Client: The target is an Asp23/Gls24 family envelope stress response protein from Gordonia.

Target sequence: MNDAATSGGSADSAAQRIADAVLAVPGVAGLHGGVFGEIATYLPGGRVSGVALTDSDGEIHIVVDSTTDLLAIADRARDAAAAVAGLPISVTVEDIAAPGQPLPPAPDDQNPATSPTSRGERS

Starting minibinder: SNENKIFIAELRELMRELEQLPGVSEHAREIMENIKKMLKDMEEKGDEDEETMQLLYTLYRKLMKEYDELMA

Modelled complex:
């Protein structure tokens, strides 16, 4: 009861709050999990693509959709994430979407069992 | 840095070549316009920060893909 059934109630993680703040920045078209889906924070009941945190810093990976001032969009996304995280945040722009072009589907409908990191973890 | 200067020269040459080709996509033209603004801003600041160089590399890769498809 307390393991799998309760996973749906923890949607207010720092990683999710960071993602929400970043997505609210005008010109950010989405978060990007990296070419191999390697940039993510894993939560009970899901994962947050494009956000990775340590104890001392974090990184966001984004898609932007503006044809003007791409650096300003990246700076605003960094500031928004840092304000939520309380930590220094680095930003990587992984892709540029044309205005009004739909984003590629996120590669998160696969379970982590196909990830090489779940097999190659050192203990 | 010398590697950054070589990369920027390659990027400018790629853009010159794309500007001469018919059939360049609207998205690629928008990317080139952003690259020109970023390079102008870097020139005015007099230095190359890492986040800007990473973004230029991302944009370069998208333009190279366009170029390769046009030349195929």
């Amino acid at each position: 009861m307390n393991d799998a059934a309760t996973s749906g109630g923890s949607a207010d993680s720092a990683a999710q709050r960071i993602a929400d703040a970043v997505l609210a920045v005008p010109g950010v078209a989405g978060l990007h999990g990296g070419v191999f889906g390697e940039i993510a924070t894993y939560l009970p009941g899901g994962r947050v693509s494009g956000v990775a945190l340590t104890d001392s810093d974090g990184e966001i990976h984004i898609v932007v959709d503006s044809t003007t001032d791409l650096l300003a969009i990246a700076d605003r996304a960094r500031d928004a994430a840092a304000a939520v995280a309380g930590l220094p945040i680095s930003v990587t722009v992984e892709d540029i979407a044309a205005p009004g072009q739909p984003l590629p589907p996120a590669p998160d409908d696969q379970n982590p069992a196909t990830s090489p990191t779940s097999r190659g973890e050192r203990s | 840095s010398n590697e950054n200067k070589i990369f920027i020269a390659e990027l400018r040459e790629l853009m010159r070549e794309l500007e001469q080709l018919p059939g360049v996509s609207e998205h690629a033209r928008e990317i080139m316009e952003n690259i020109k603004k970023m390079l102008k801003d870097m020139e005015e600041k007099g230095d190359e920060d890492e986040e800007t160089m990473q973004l230029l590399y991302t944009l370069y890769r998208k333009l190279m893909k366009e170029y390769d498809e046009l030349m195929a």

Consultant: All structures and binding effects here are computed rather than measured.

Client: What does E30R do in the binder's second helix?

Consultant: Computed binding stays about level. E30 rests against the target's T67, whereas arginine only grazes the target's S66. Neither forms a salt bridge, which may be why reversing the charge matters little.

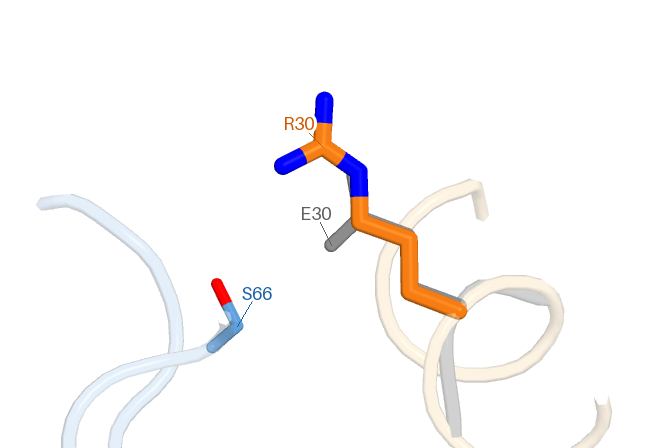
E30R near target S66, with the old binder laid onto the new pose; close-ups show the old side chain in gray, the new in orange and target residues in blue. Throughout, dashed lines are the polar contacts of just the one model drawn; the discussion ignores those that don't recur across predictions.

Client: And L59F, in the third helix?

Consultant: It is predicted to leave binding much the same. Phenylalanine touches the target's L70 and I96, as leucine does. The pose shifts, however: binder H27 and E30 gain hydrogen bonds while binder T58 loses one, and these may offset each other.

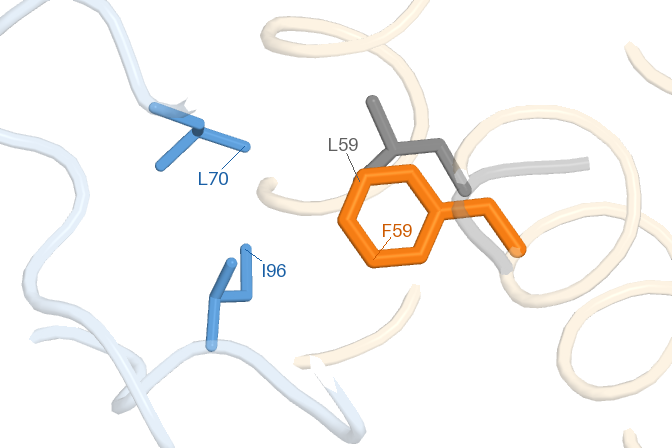
L59F with target L70 and I96.

Client: What about H27F, back in the second helix?

Consultant: Again, computed binding hardly moves. Histidine hydrogen-bonds to the backbone of target I96 and lies against I96, A97 and A98. Phenylalanine cannot make that bond, but keeps the packing and extends it to target T67 and P99, perhaps in compensation.

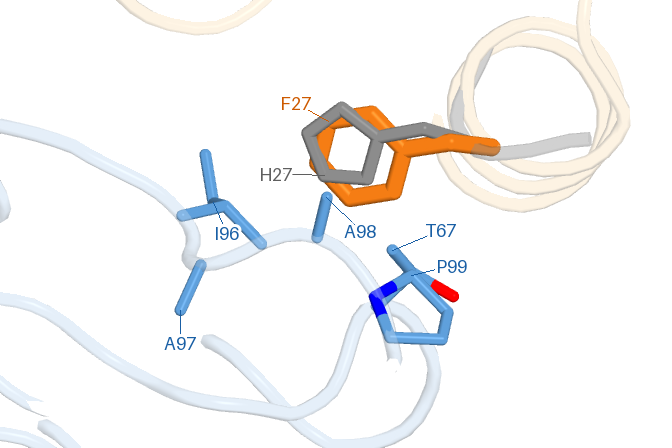
H27F with target T67 and I96 to P99.

Client: Suppose N34S and E51R go in together.

Consultant: The pair has no clear predicted effect. Serine keeps asparagine's hydrogen bond to the target's T67 backbone but loses contact with L70. In the third helix, E51 pairs with target R78 while sitting near the like-charged D75. Arginine reverses this, pairing with D75 but approaching R78.

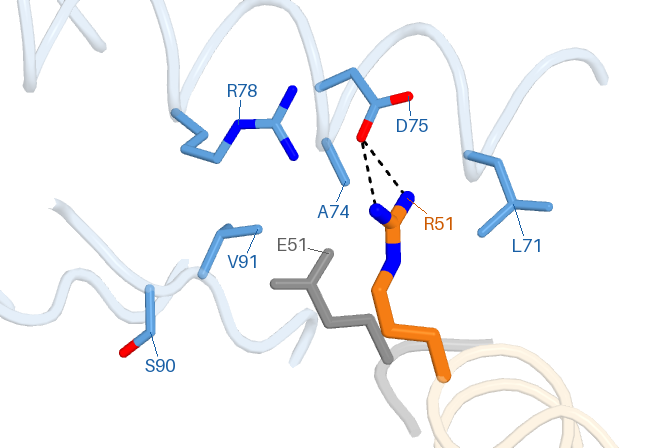
E51R with target L71, A74, D75, R78 and V91.

Client: How does K62Y fare?

Consultant: Computed binding goes down. In the parent, this third-helix lysine forms a salt bridge with the target's D95, which neutral tyrosine cannot replace. The mutant has no reliable docked position, so blaming the lost bridge is an inference.

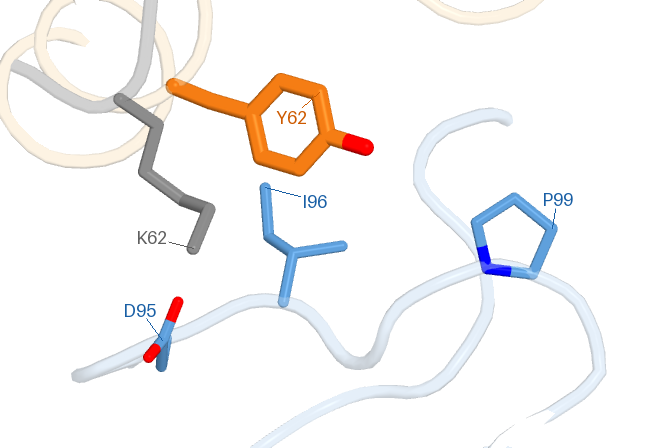
K62Y with target D95, I96 and P99.

Client: What happens with E51R alone?

Consultant: Predicted binding is essentially unchanged. Arginine again bridges to target D75 and sits near R78, this time also touching V91. With opposite charges side by side on the target, either charge on the binder seems to buy an attraction at the cost of a repulsion.

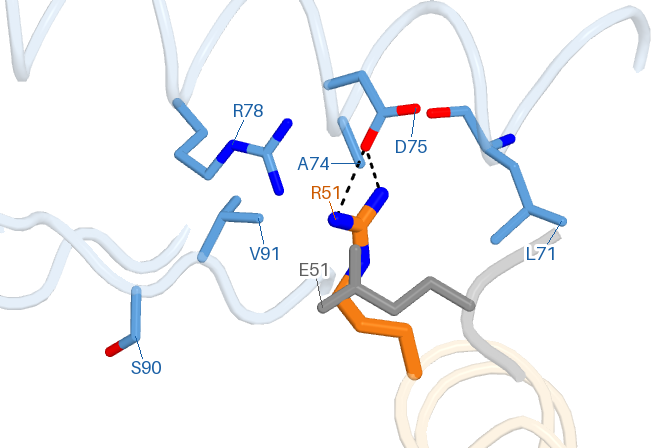
E51R with target D75, R78 and V91.

Client: And T52I with T58I, both in the third helix?

Consultant: Together they are predicted to impair binding. T52 lies against target L71, and T58 hydrogen-bonds to the backbone of V93 in a target strand. Isoleucine lacks threonine's hydroxyl, a plausible cause at 58, but the pose is uncertain and the changes cannot be separated.

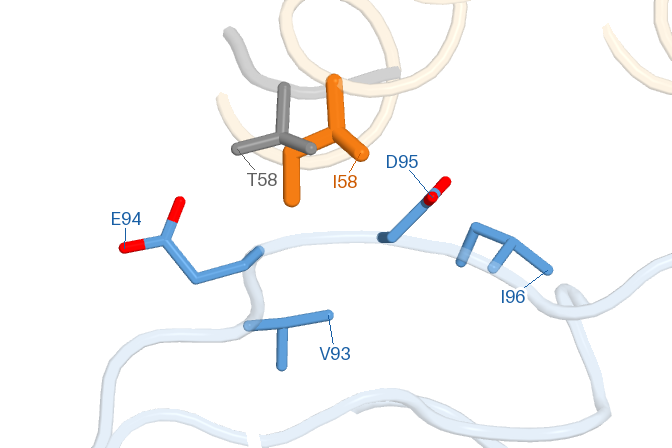
T58I with target V93 to I96.

Client: What comes of H27D with K37H?

Consultant: This mutant's computed binding goes down, and no dependable pose emerges. Binder K37 has no steady target contact to lose. Aspartate at 27 replaces a ring with a short, charged group that may suit target I96 to A98 poorly, though either change could be responsible.

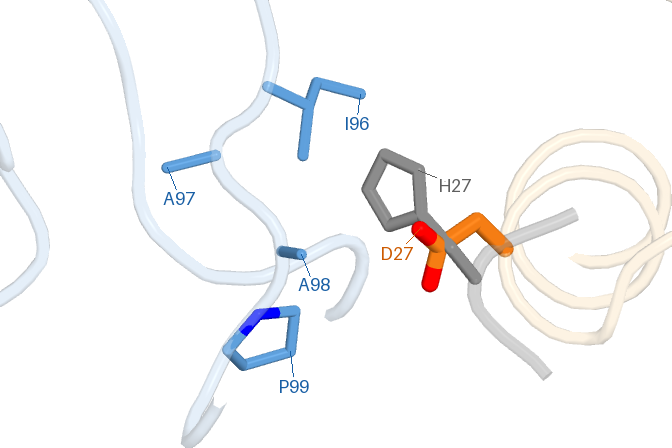
H27D with target I96 to P99.

Client: How about T58Y by itself?

Consultant: It is predicted to impair binding. Tyrosine has a hydroxyl, but at the far end of a bulky ring, where it probably cannot reproduce threonine's bond to the target's V93 backbone. The mutant's placement is too uncertain to confirm that.

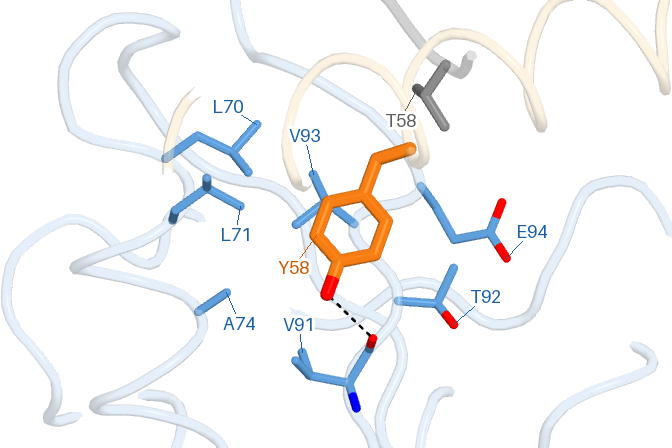
T58Y with target L70, L71 and V91 to E94.

Client: What do M38K and Q54N do together?

Consultant: Down goes computed binding, with no well-defined complex. M38, in the second helix, lies against target L71, while Q54, in the third, only brushes target V91 and T92. A charge beside leucine may be costly, but shortening the glutamine could also contribute.

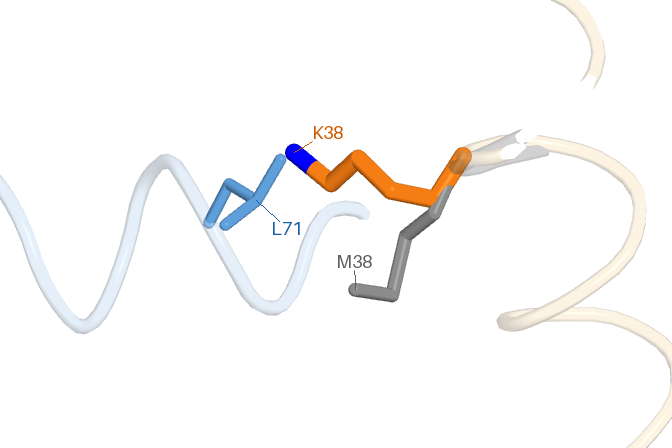
M38K near target L71, with the mutant laid onto the parent's pose.

Client: And N34K with K62V?

Consultant: The combination is predicted to impair binding. It replaces the asparagine that bonds to the target's T67 backbone and the lysine that pairs with D95. Valine cannot form that salt bridge, but without a trustworthy pose or separate mutants, the blame stays unassigned.

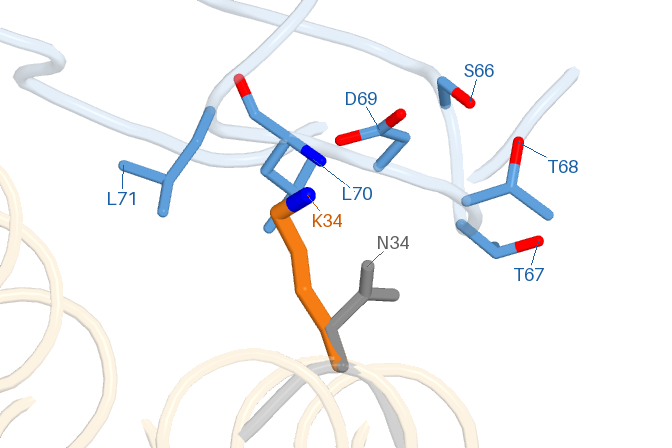
N34K near target S66 to L71, with the mutant laid onto the parent's pose.

Client: What about E51D with K62E?

Consultant: Computed binding goes down here too. Aspartate keeps the charge at 51 but has less reach toward target R78. Glutamate at 62 puts an acid where lysine paired with target D95. Repulsion there is a reasonable guess, although both changes are present and the docking is unresolved.

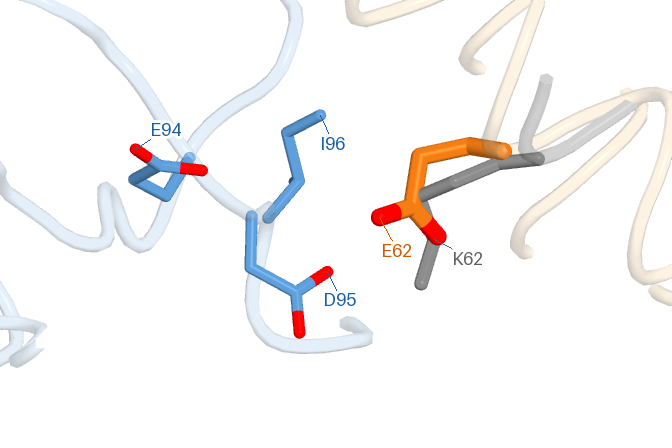
K62E with target E94, D95 and I96.

Client: How does T58L with L59E turn out?

Consultant: These changes are predicted to impair binding, leaving no convincing pose. Leucine removes the hydroxyl at the position that bonds to target V93, and glutamate brings charge to the nonpolar L70 and I96. Either could account for the loss.

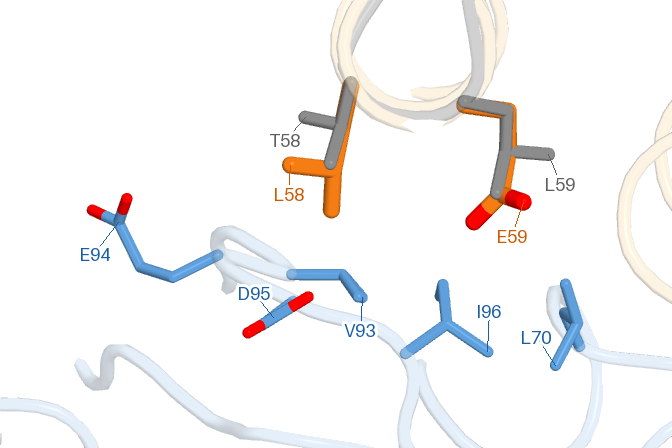
T58L and L59E near target L70 and V93 to I96, with the mutant laid onto the parent's pose.

Client: What does M38L do?

Consultant: Computed binding holds steady. Leucine meets target L71 just as methionine does, suggesting that either nonpolar side chain will serve. The starting design remains the parent.

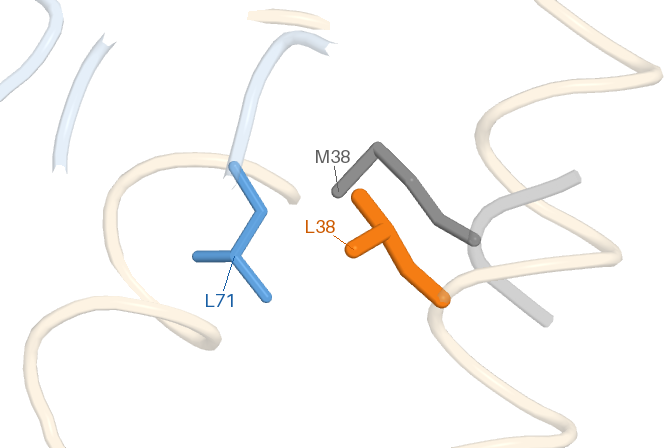
M38L with target L71.

Client: And E51L?

Consultant: Computed binding goes up, and this mutant becomes the parent. Leucine gives up the salt bridge to target R78, escapes the like charge of D75, and nestles against L71, A74 and V91. Since arginine brings no gain, this site appears to reward nonpolar packing more than either charge.

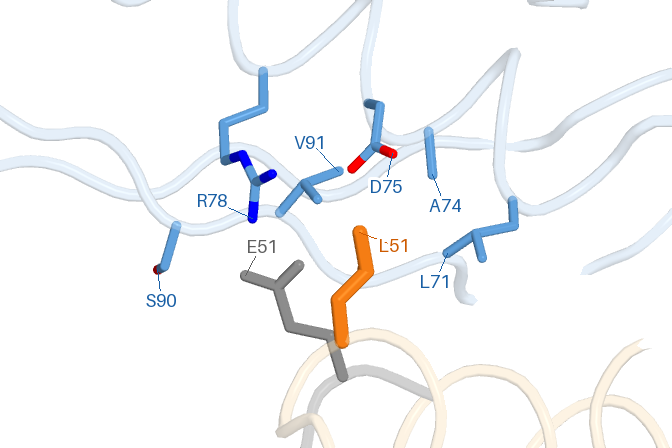
E51L with target L71, A74, D75, R78 and V91.

Client: On that parent, what does L59A do?

Consultant: It is predicted to improve binding greatly, so it is carried forward. Leucine packs against target L70 and I96, whereas alanine just skims I96. Elsewhere, binder H27 gains hydrogen bonds to target S66 and the I96 backbone, while binder N34 loses its bond to T67. The smaller residue may let the helices settle differently. Yet phenylalanine was tolerated in the starting design, so simple crowding is not established, and the contacts do not fully explain the gain.

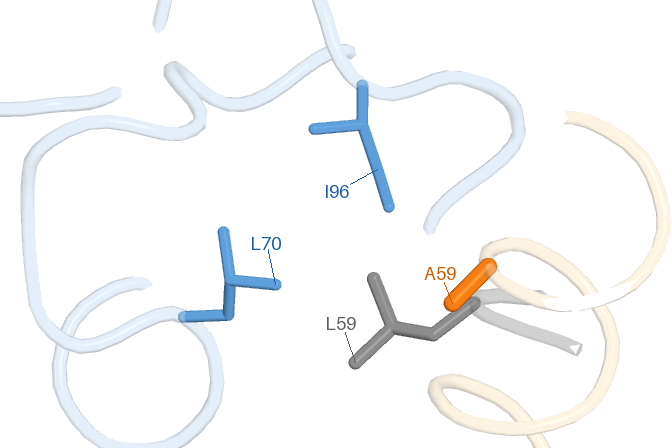
L59A with target L70 and I96.

Client: What about I31H with K65L?

Consultant: Computed binding goes down sharply. Histidine at 31, in the second helix, still touches target I96 as isoleucine does, and binder position 65 has no steady contact before or after. However, binder H27 loses its hydrogen bonds to S66 and I96, and its packing on I96. A polar ring at 31 may disturb this neighbor, though K65L cannot be excluded.

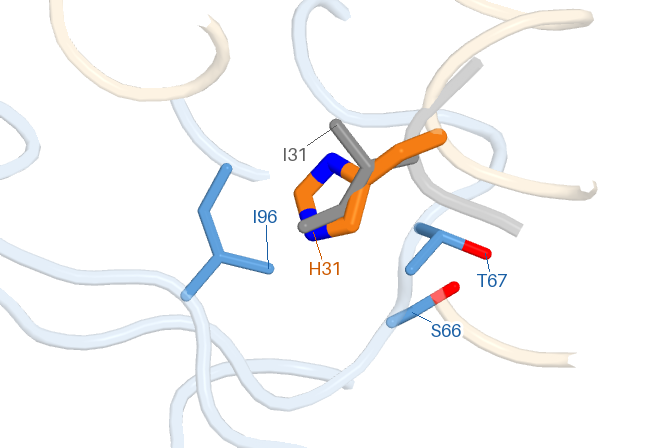
I31H with target S66, T67 and I96.

Client: And H27K with L55I?

Consultant: The pair is predicted to improve binding, and both are kept. Lysine lies along target S66, A97 and A98, without histidine's hydrogen bonds or its contact with I96. Isoleucine, in the third helix, touches the same target L70, L71 and V93 as leucine. These contacts do not explain the gain, and neither change can take the credit alone.

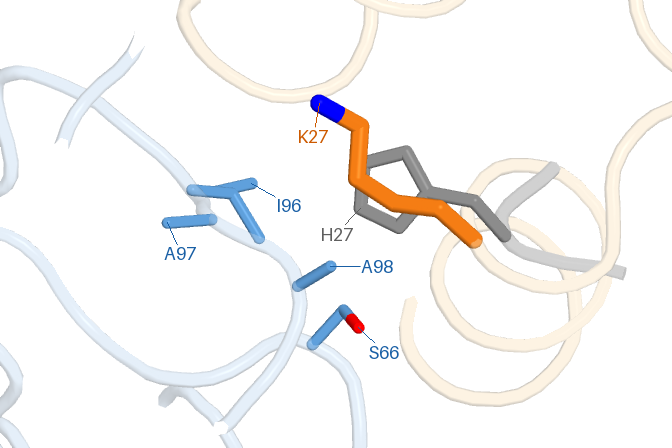
H27K with target S66, I96, A97 and A98.

Client: Which design is best overall?

Consultant: That last mutant, carrying H27K, E51L, L55I and L59A. Its computed binding is far above the starting design's, and its interface is predicted with confidence.

Final sequence: SNENKIFIAELRELMRELEQLPGVSEKAREIMENIKKMLKDMEEKGDEDELTMQILYTAYRKLMKEYDELMA

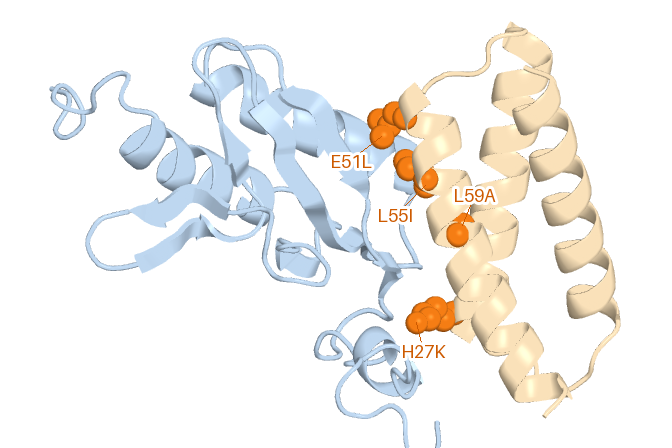
The final complex, with the target in pale blue, the binder in pale orange and side chains that differ from the start as orange spheres.

Client: So what does this target want from a binder?

Consultant: The predictions favor nonpolar cover for the target's L70, L71, A74, V91, V93 and I96. On the binder, that means leucine at 51, methionine or leucine at 38, isoleucine or leucine at 55, and isoleucine at 31. At 59 they favor alanine, despite its scant contact.

Around that patch, they favor keeping polar partners: binder T58 and Q54 for the target's V93 backbone, R61 for the E94 backbone, K62 for the D95 charge, and N34 for the backbone around T68 and L70. Position 27 accepts histidine, phenylalanine or lysine, each long enough to lie along target A97 and A98.

The clearest things to avoid are tyrosine at 58 or 62 and, relative to leucine, a charge at 51. Other replacements at 58 and 62, acids at 27 or 59, lysine at 34 or 38, and histidine at 31 also accompany weaker predicted binding, but only in paired changes, so those warnings are less certain.